# Side-chain recognition between a nanobody and an archaeal DUF424 protein

The target was an archaeal DUF424 domain-containing protein: MIAKIHEIDYRTILAVCDKEHLGKEFEEGEIFFKVSERFYKGKEVTKKELEELLQQADSINLFGNKCVEVALNQKLISEKNIILIKGIKHAQIYRV

The starting binder was a nanobody (VHH), numbered sequentially like the target: EVQLVESGGGLVQAGGSLRLSCVASGIIFRLYLMAWYRQPPGNERDWVATIFYNLTDYADSVKGRFTVSRDNAKNTLYLQMNSLEPEDTATYYCWDIMNDIWGQGTLVTVSS

Predicted starting complex, target first:
Amino acid sequence: MIAKIHEIDYRTILAVCDKEHLGKEFEEGEIFFKVSERFYKGKEVTKKELEELLQQADSINLFGNKCVEVALNQKLISEKNIILIKGIKHAQIYRV
Amino acid sequence: EVQLVESGGGLVQAGGSLRLSCVASGIIFRLYLMAWYRQPPGNERDWVATIFYNLTDYADSVKGRFTVSRDNAKNTLYLQMNSLEPEDTATYYCWDIMNDIWGQGTLVTVSS
Repeated sequence: MIAKIHEIDYRTILAVCDKEHLGKEFEEGEIFFKVSERFYKGKEVTKKELEELLQQADSINLFGNKCVEVALNQKLISEKNIILIKGIKHAQIYRV
Repeated sequence: EVQLVESGGGLVQAGGSLRLSCVASGIIFRLYLMAWYRQPPGNERDWVATIFYNLTDYADSVKGRFTVSRDNAKNTLYLQMNSLEPEDTATYYCWDIMNDIWGQGTLVTVSS
């Protein structure tokens, strides 16, 4: 899994994707989504490292079934917070 | 390249309503993750609302009074503000989170 930390106006945004999705484009109906390297390309992280990062960020964006499952298992999100694109989970968490 | 332009601000009496618009222009336009922020006079920017596809989230101070929405055909993000209070007086900004692009802001003044 790949994670990037953005620091904007004293806020942290954690952008996470499954490694296989980085830089790819997905289209379904009227949705067109790019897993942009500018937003998602960061450090490769383990499940344990991701679990620690998820506890610290003010905002979290996750694209991929693996990284979203980590957040689900920590009860940071529920199924109602998940959008599917081509069967791939996309989630946004705002913790403040 | 991509620019965000807010409009719809102005002077309104307490209890009134305003609808703000954020129009995006440029070659590539994807408003899946957008936010509204506001900056009260002499204060820092505060989060107001976030829209993520069809999912919305709001700051507690505006919940039930403000509604964010999107019209993809017009490349426009909206903030419907109802039951306005003097504490809502601020410059309102839209933010394209993934591209880190802010608009110039639109001033809302709520008189008592």

Every structure and binding effect described here was computed rather than measured.

## 1. F29N, R30S and L55S

F29N, R30S and L55S together improved predicted binding over the starting design. In the binder's CDR1, Phe29 had made no lasting contact, whereas Asn29 lay against target Phe33 and Lys34 and hydrogen-bonded to the Lys34 backbone. The serines gave up the contacts of Arg30 with target Phe32 and, in CDR2, of Leu55 with target Asn81 and Ile83. Binder Asn99 also gained a backbone hydrogen bond to target Arg38. The new polar contacts may have outweighed the lost packing, and all three mutations were carried forward.

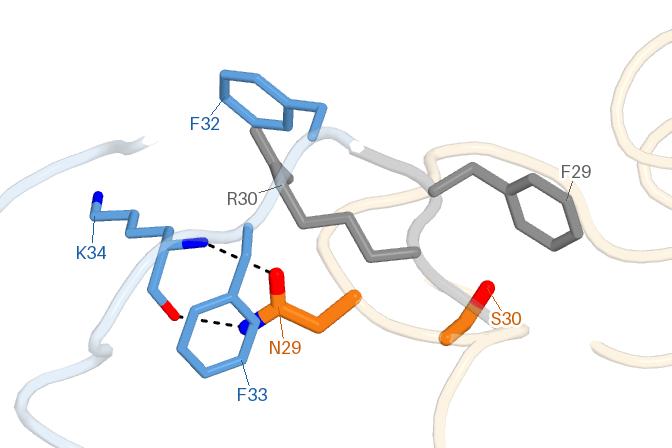
F29N and R30S near target Phe32, Phe33 and Lys34, with the old binder laid onto the new pose (old side chains gray, new ones orange, target residues blue). Here and below, any dashes link polar atoms that lie close in one sampled model; the description keeps to bonds found in a majority of the models.

## 2. N29F, Y32N and N99Q

N29F, Y32N and N99Q made the binder a far poorer predicted partner than the best design so far. It adopted a different pose, with its Phe29 against target Ile83 and His90. Binder Asn32 lost the hold that tyrosine had on target Phe32, and binder Gln99 bonded to the backbone of target Lys34 in place of the earlier link to Arg38. Disturbing two CDR1 anchors at once may have prompted the rearrangement.

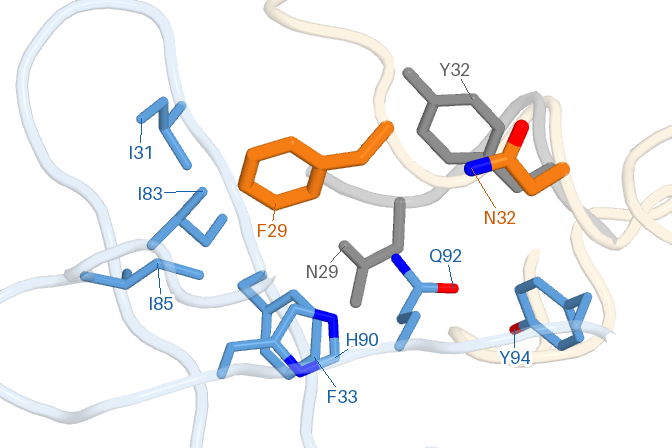
N29F and Y32N near target Phe33, Ile83, His90 and Gln92, with the old binder laid onto the new pose.

## 3. L33I

Carrying L33I, the binder underperformed the best design so far in predicted binding. Leu33 of CDR1 had rested against target Gln92, but isoleucine only grazed Gln92 and His90. Binder Tyr32 and Tyr37 lost hydrogen bonds to the target backbone, and new contacts with target Tyr10 and Tyr94 did not compensate. Although the two side chains are isomers, leucine's shape apparently fitted better.

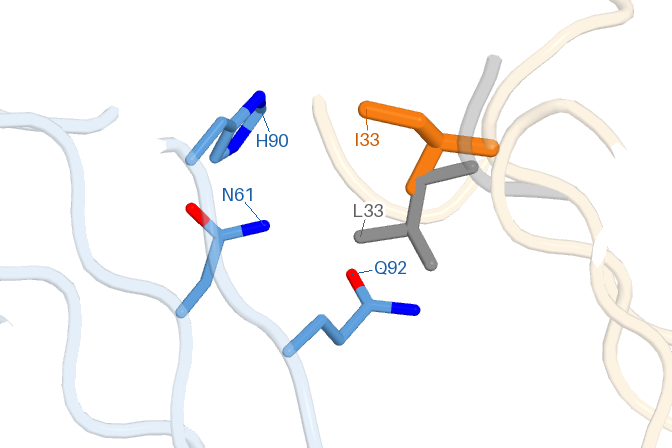
L33I near target Asn61, His90 and Gln92.

## 4. Y32V and N99Q

With Y32V and N99Q, binding was expected to increase relative to the best design so far. Binder Val32 traded tyrosine's contacts with target Phe32 for packing against Phe33. Nearby, binder Ser30 now touched target Ile31 and hydrogen-bonded to the backbones of Glu30 and Phe32. In CDR3, Gln99 preserved the backbone bond to target Arg38. The smaller valine may have let CDR1 settle along the target strand, although its effect was not isolated. Both mutations were kept.

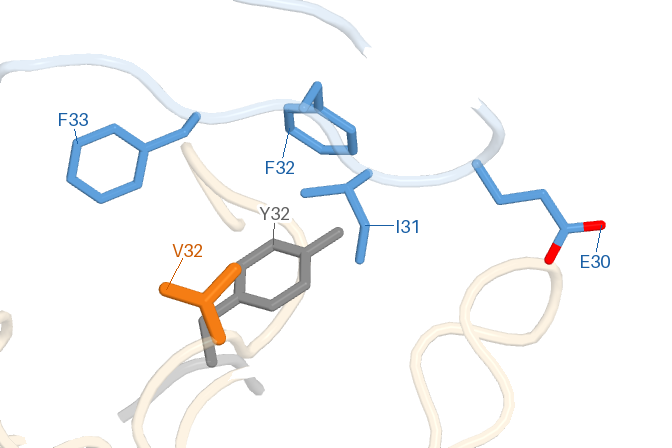
Y32V beside target Glu30, Ile31, Phe32 and Phe33.

## 5. V32P, Y53F and D100S

The combination of V32P, Y53F and D100S severely impaired predicted binding. No reliable complex emerged, so the new contacts were unknown. Proline could have distorted CDR1 where binder Val32 met target Phe33, and phenylalanine lacked the hydroxyl with which binder Tyr53 could bond to target His90. Serine removed a CDR3 charge near target Asp9. The loss could not be assigned to any one mutation.

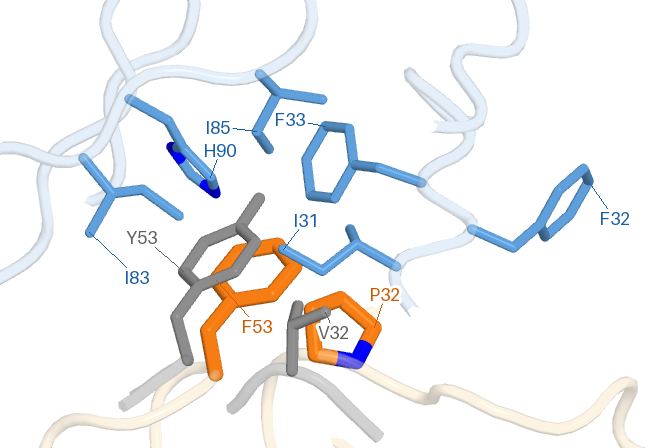
Y53F and V32P near target Ile31, Phe33, Ile83 and His90.

## 6. N29F and Y53G

N29F and Y53G made the nanobody bind less well, by prediction, than the best design so far. Glycine removed the CDR2 ring that had lain against target Ile31, Ile83 and His90, along with its hydrogen bond. In a different pose, binder Phe29 contacted target Ile31, Phe33, Ile83 and Ile85. It seemed to take over part of the vacated hydrophobic patch without fully replacing the tyrosine.

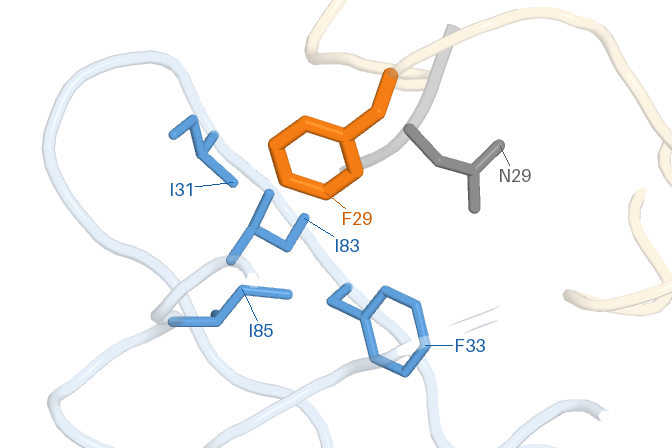
N29F near target Ile31, Phe33, Ile83 and Ile85, with the old binder laid onto the new pose.

## 7. I27V, W95F and M98I

The variant bearing I27V, W95F and M98I fell far below the best design so far in modelled binding. Binder position 27 made no lasting contact either way, but the pose changed and CDR3 was displaced. Binder Phe95 met target Arg38, whereas tryptophan had met Ile8. Binder Ile98 retained target Phe39 but lost Phe33 and Tyr40, and its backbone bond moved from Arg38 to Ser36. Methionine's long, flexible chain probably suited this aromatic cluster better.

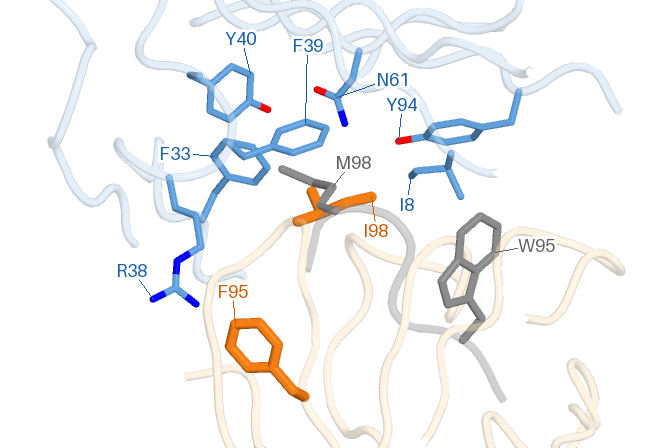
M98I and W95F near target Ile8, Phe33, Arg38, Phe39 and Tyr40.

## 8. F52Q

With F52Q, binding was expected to drop sharply. In CDR2, Phe52 had spanned target Ile83, His90, Ala91 and Gln92. Glutamine engaged only Gln92, including a hydrogen bond to its backbone. The pose shifted, and binder Val32, Leu33 and Tyr53 lost packing contacts. The new bond was apparently a poor exchange for a broad nonpolar ring that also steadied its neighbours.

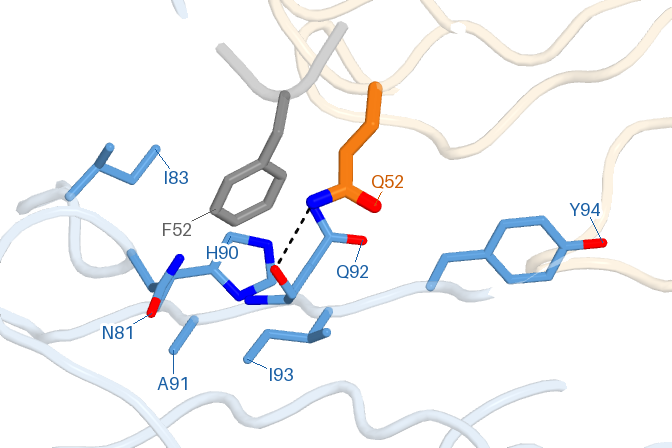
F52Q near target Ile83, His90, Ala91 and Gln92.

## 9. I27K, F52Y and M98L

I27K, F52Y and M98L greatly weakened predicted binding. The binder could not be placed with confidence. Its Ile27 had no stable contact to lose, so the other mutations were likelier causes. Tyrosine added a hydroxyl where binder Phe52 fitted against target Ile83 and Ala91, and leucine shortened the side chain that had reached target Phe33, Phe39 and Tyr40.

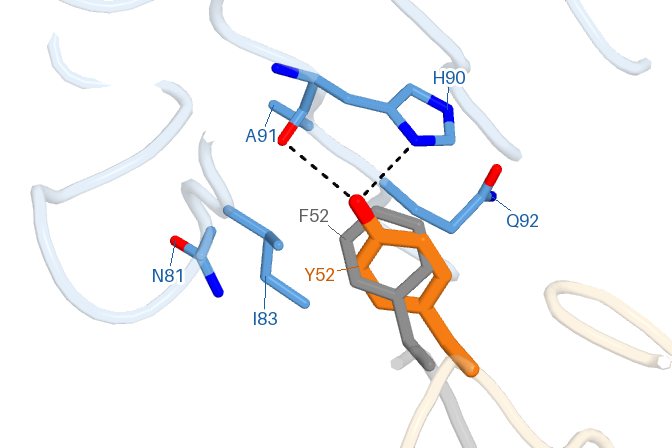
F52Y near target Asn81, Ile83, His90, Ala91 and Gln92.

## 10. V32Q, F52M and D100R

V32Q, F52M and D100R left the binder much worse in computed binding, with no dependable pose. Glutamine put a polar group where binder Val32 had touched target Phe33, and methionine replaced the flat Phe52 ring with a flexible chain. Arginine at binder position 100 might have complemented target Asp9, but any benefit was hidden in the combined result.

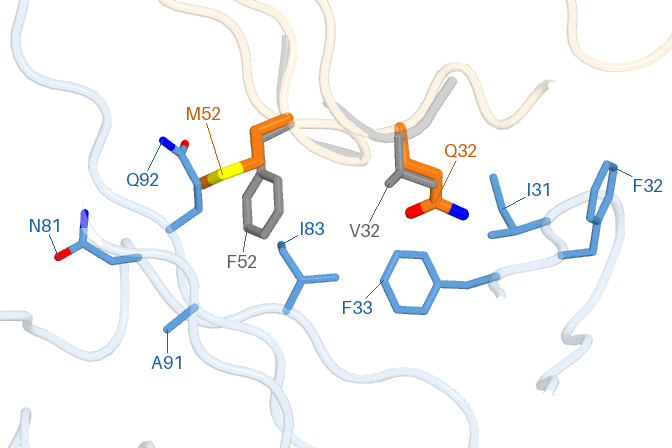
F52M and V32Q near target Phe33, Ile83 and Gln92, with the variant laid onto the earlier design's pose.

## 11. L33D and Y53F

The binder carrying L33D and Y53F trailed the best design so far by a wide predicted margin, and its placement was uncertain. Aspartate introduced a charge where binder Leu33 had met target Gln92, and such a charge is costly to bury. Phenylalanine again removed the binder's hydroxyl near target His90. Either change could have been responsible.

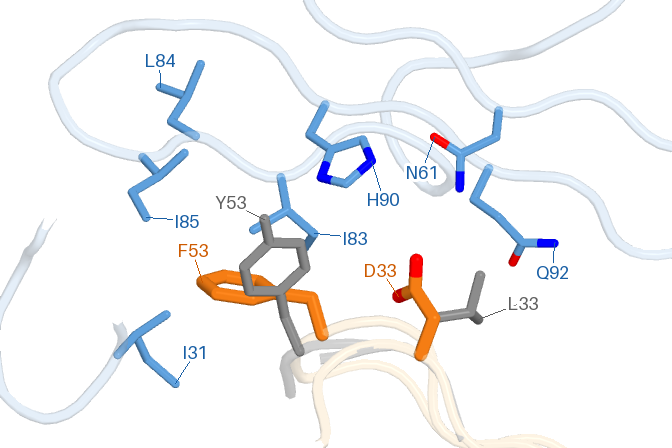
Y53F and L33D near target Ile83, His90 and Gln92, with the variant laid onto the earlier design's pose.

## 12. I27M, F52L and Y53K

Once I27M, F52L and Y53K were introduced, binding was expected to decrease steeply. No trustworthy pose was found. Binder Ile27 had lacked a persistent contact, but both CDR2 rings had lain against target Ile83 and His90. Leucine offered less surface, and lysine brought a charge to a largely nonpolar patch, which together could explain the loss.

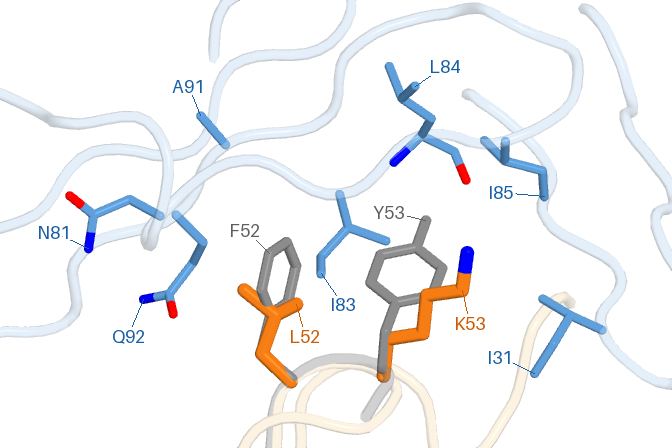
F52L and Y53K near target Ile31, Ile83 and Gln92, with the variant laid onto the earlier design's pose.

## 13. D100I

D100I on its own strengthened predicted binding relative to the best design so far. Asp100 of CDR3 had touched target Ile8 while lying close to the similarly charged Asp9. Isoleucine removed that pairing and nestled against target His6, Ile8 and Phe39. Binder Ile97 also gained contact with target Ile13, and binder Asn29 bonded again to the Lys34 backbone, although binder Ser30 and Met98 each lost a hydrogen bond. Less repulsion and more hydrophobic burial probably both helped. The mutation was carried forward.

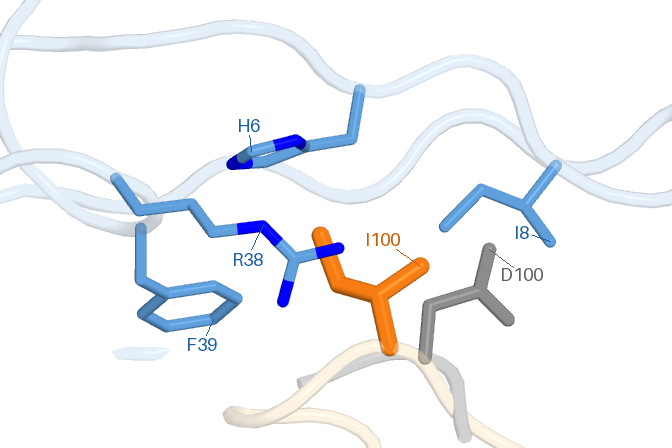
D100I beside target His6, Ile8, Arg38 and Phe39.

## 14. I28F and F52P

I28F and F52P made the nanobody a much weaker predicted binder. Its position 28 remained at the fringe, only brushing target Phe32. Binder Pro52 lost the ring's contacts with target Ile83, His90 and Ala91 and scarcely reached Gln92. The pose shifted, and new contacts around target Tyr94 and Val96 did not offset what was probably the main loss, in CDR2.

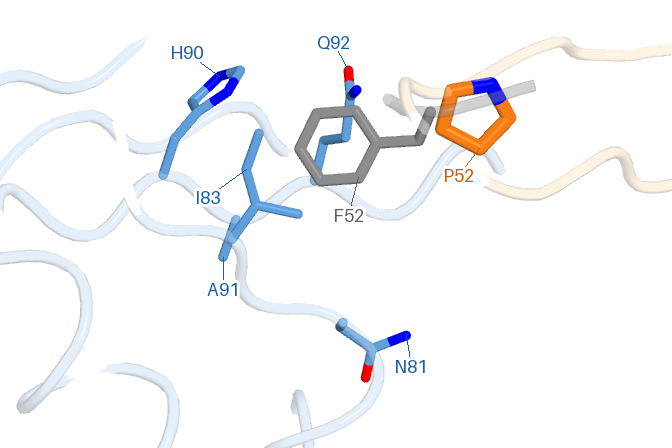
F52P near target Ile83, His90, Ala91 and Gln92.

## 15. F52Q alongside Ile100

Carrying F52Q, the binder with Ile100 fell well short of the best design so far in predicted binding. Its Gln52 touched only target Gln92, this time without the hydrogen bond, while binder Asn29 and Val32 lost packing against target Lys34 and Ile31. The improved CDR3 evidently could not make up for the missing ring.

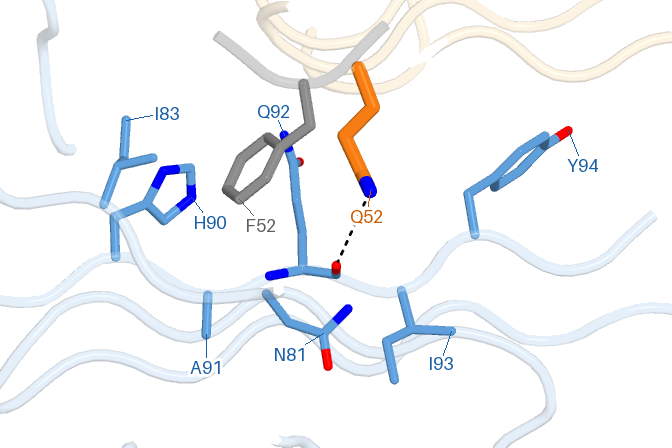
F52Q beside target Ile83, His90, Ala91 and Gln92.

## 16. L33V and Y53W

With L33V and Y53W, binding was expected to stay about level with the best design so far. Binder Val33 lost leucine's packing against target Gln92 and Val96 and made only glancing contacts. Binder Trp53 kept a hydrogen bond to target His90 and spread across Ile31, Phe33, Ile83 and Ile85. The larger ring may have balanced the smaller valine, but neither was tested alone, and the pair was not kept.

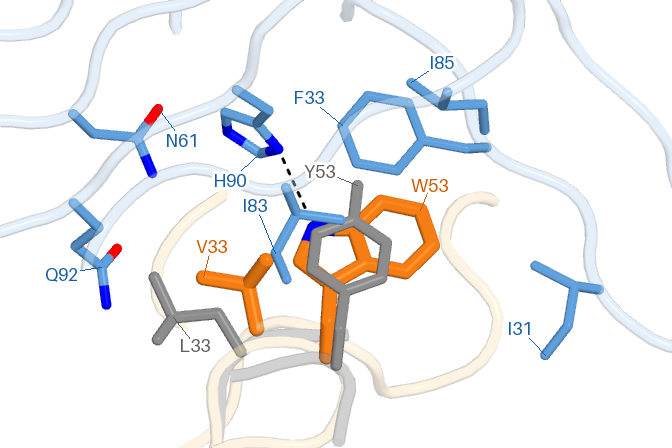
Y53W and L33V near target Ile31, Phe33, Ile83, Ile85, His90 and Gln92.

## 17. N29F and V32Y

N29F and V32Y, which restored two starting residues, markedly impaired predicted binding. Binder Phe29 lost asparagine's contacts with target Phe33 and Lys34 and only skimmed Phe32. Binder Tyr32 touched target Ile31 and Phe33 as valine had, but binder Ser30 lost its backbone pairing with target Phe32. The bulky rings seemed to hinder the close approach of CDR1 to the strand.

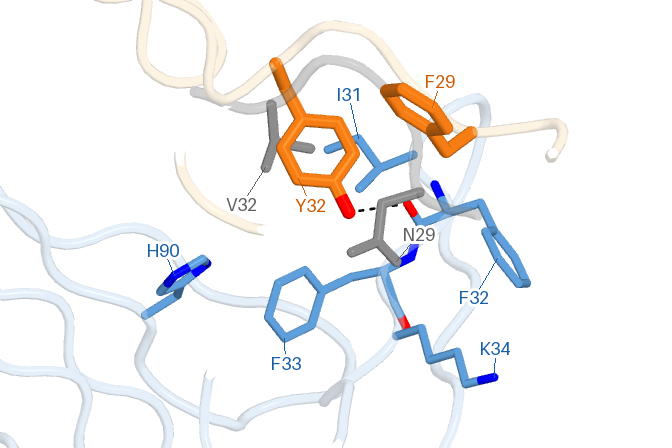
V32Y and N29F near target Ile31, Phe32, Phe33 and Lys34.

## 18. S30W, Y53D and I100L

S30W, Y53D and I100L made predicted binding far worse, and no credible complex was obtained. Tryptophan may have crowded the site where binder Ser30 bonded to the target's Phe32 backbone, while aspartate replaced the Tyr53 ring with a charge beside target Ile83. The milder change to leucine, at the CDR3 contact with target His6, Ile8 and Phe39, could not be judged separately.

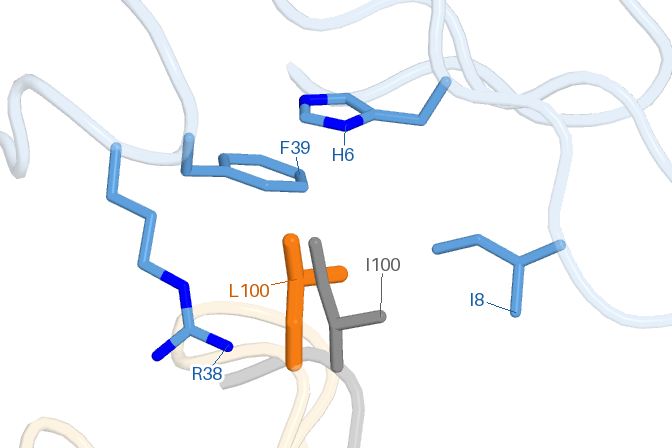
I100L near target His6, Ile8, Arg38 and Phe39.

## What the target wants from a binder

The best design overall was variant 13, combining F29N, R30S, Y32V, L55S, N99Q and D100I: EVQLVESGGGLVQAGGSLRLSCVASGIINSLVLMAWYRQPPGNERDWVATIFYNSTDYADSVKGRFTVSRDNAKNTLYLQMNSLEPEDTATYYCWDIMQIIWGQGTLVTVSS

Its predicted binding was far better than that of the starting design, and its interface was modelled with confidence.

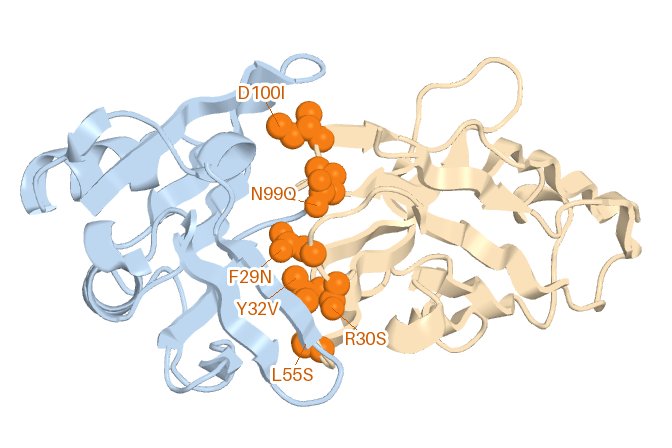
The final complex, with the target pale blue, the binder pale orange and side chains that differ from the start as orange spheres.

In CDR1, the predictions favored compact residues along the target strand from Ile31 to Lys34. Binder Asn29 and Ser30 supplied hydrogen bonds to its backbone, and Val32 a small hydrophobic contact. Binder Leu33, against target Gln92 and Val96, was preferred to isoleucine.

In CDR2, they favored Phe52 against target Ile83, His90, Ala91 and Gln92, as every variant replacing it fared far worse. Binder position 53 appeared to need an aromatic residue able to hydrogen-bond to target His90, either tyrosine or possibly tryptophan.

In CDR3, they favored hydrophobic side chains: Trp95 and Ile97 near target Ile8, Ile13 and Val96, Met98 among Phe33, Phe39 and Tyr40, and Ile100 against His6, Ile8 and Phe39. The binder's Gln99 backbone bonded to target Arg38, while framework Tyr37 and Trp47 engaged the target's C-terminus.

The predictions argued most directly against a polar replacement for binder Phe52 and a negative charge near target Asp9. Bulky rings at binder positions 29, 30 and 32, and charges at 33 and 53, also looked unfavorable, though that evidence came from combined mutations.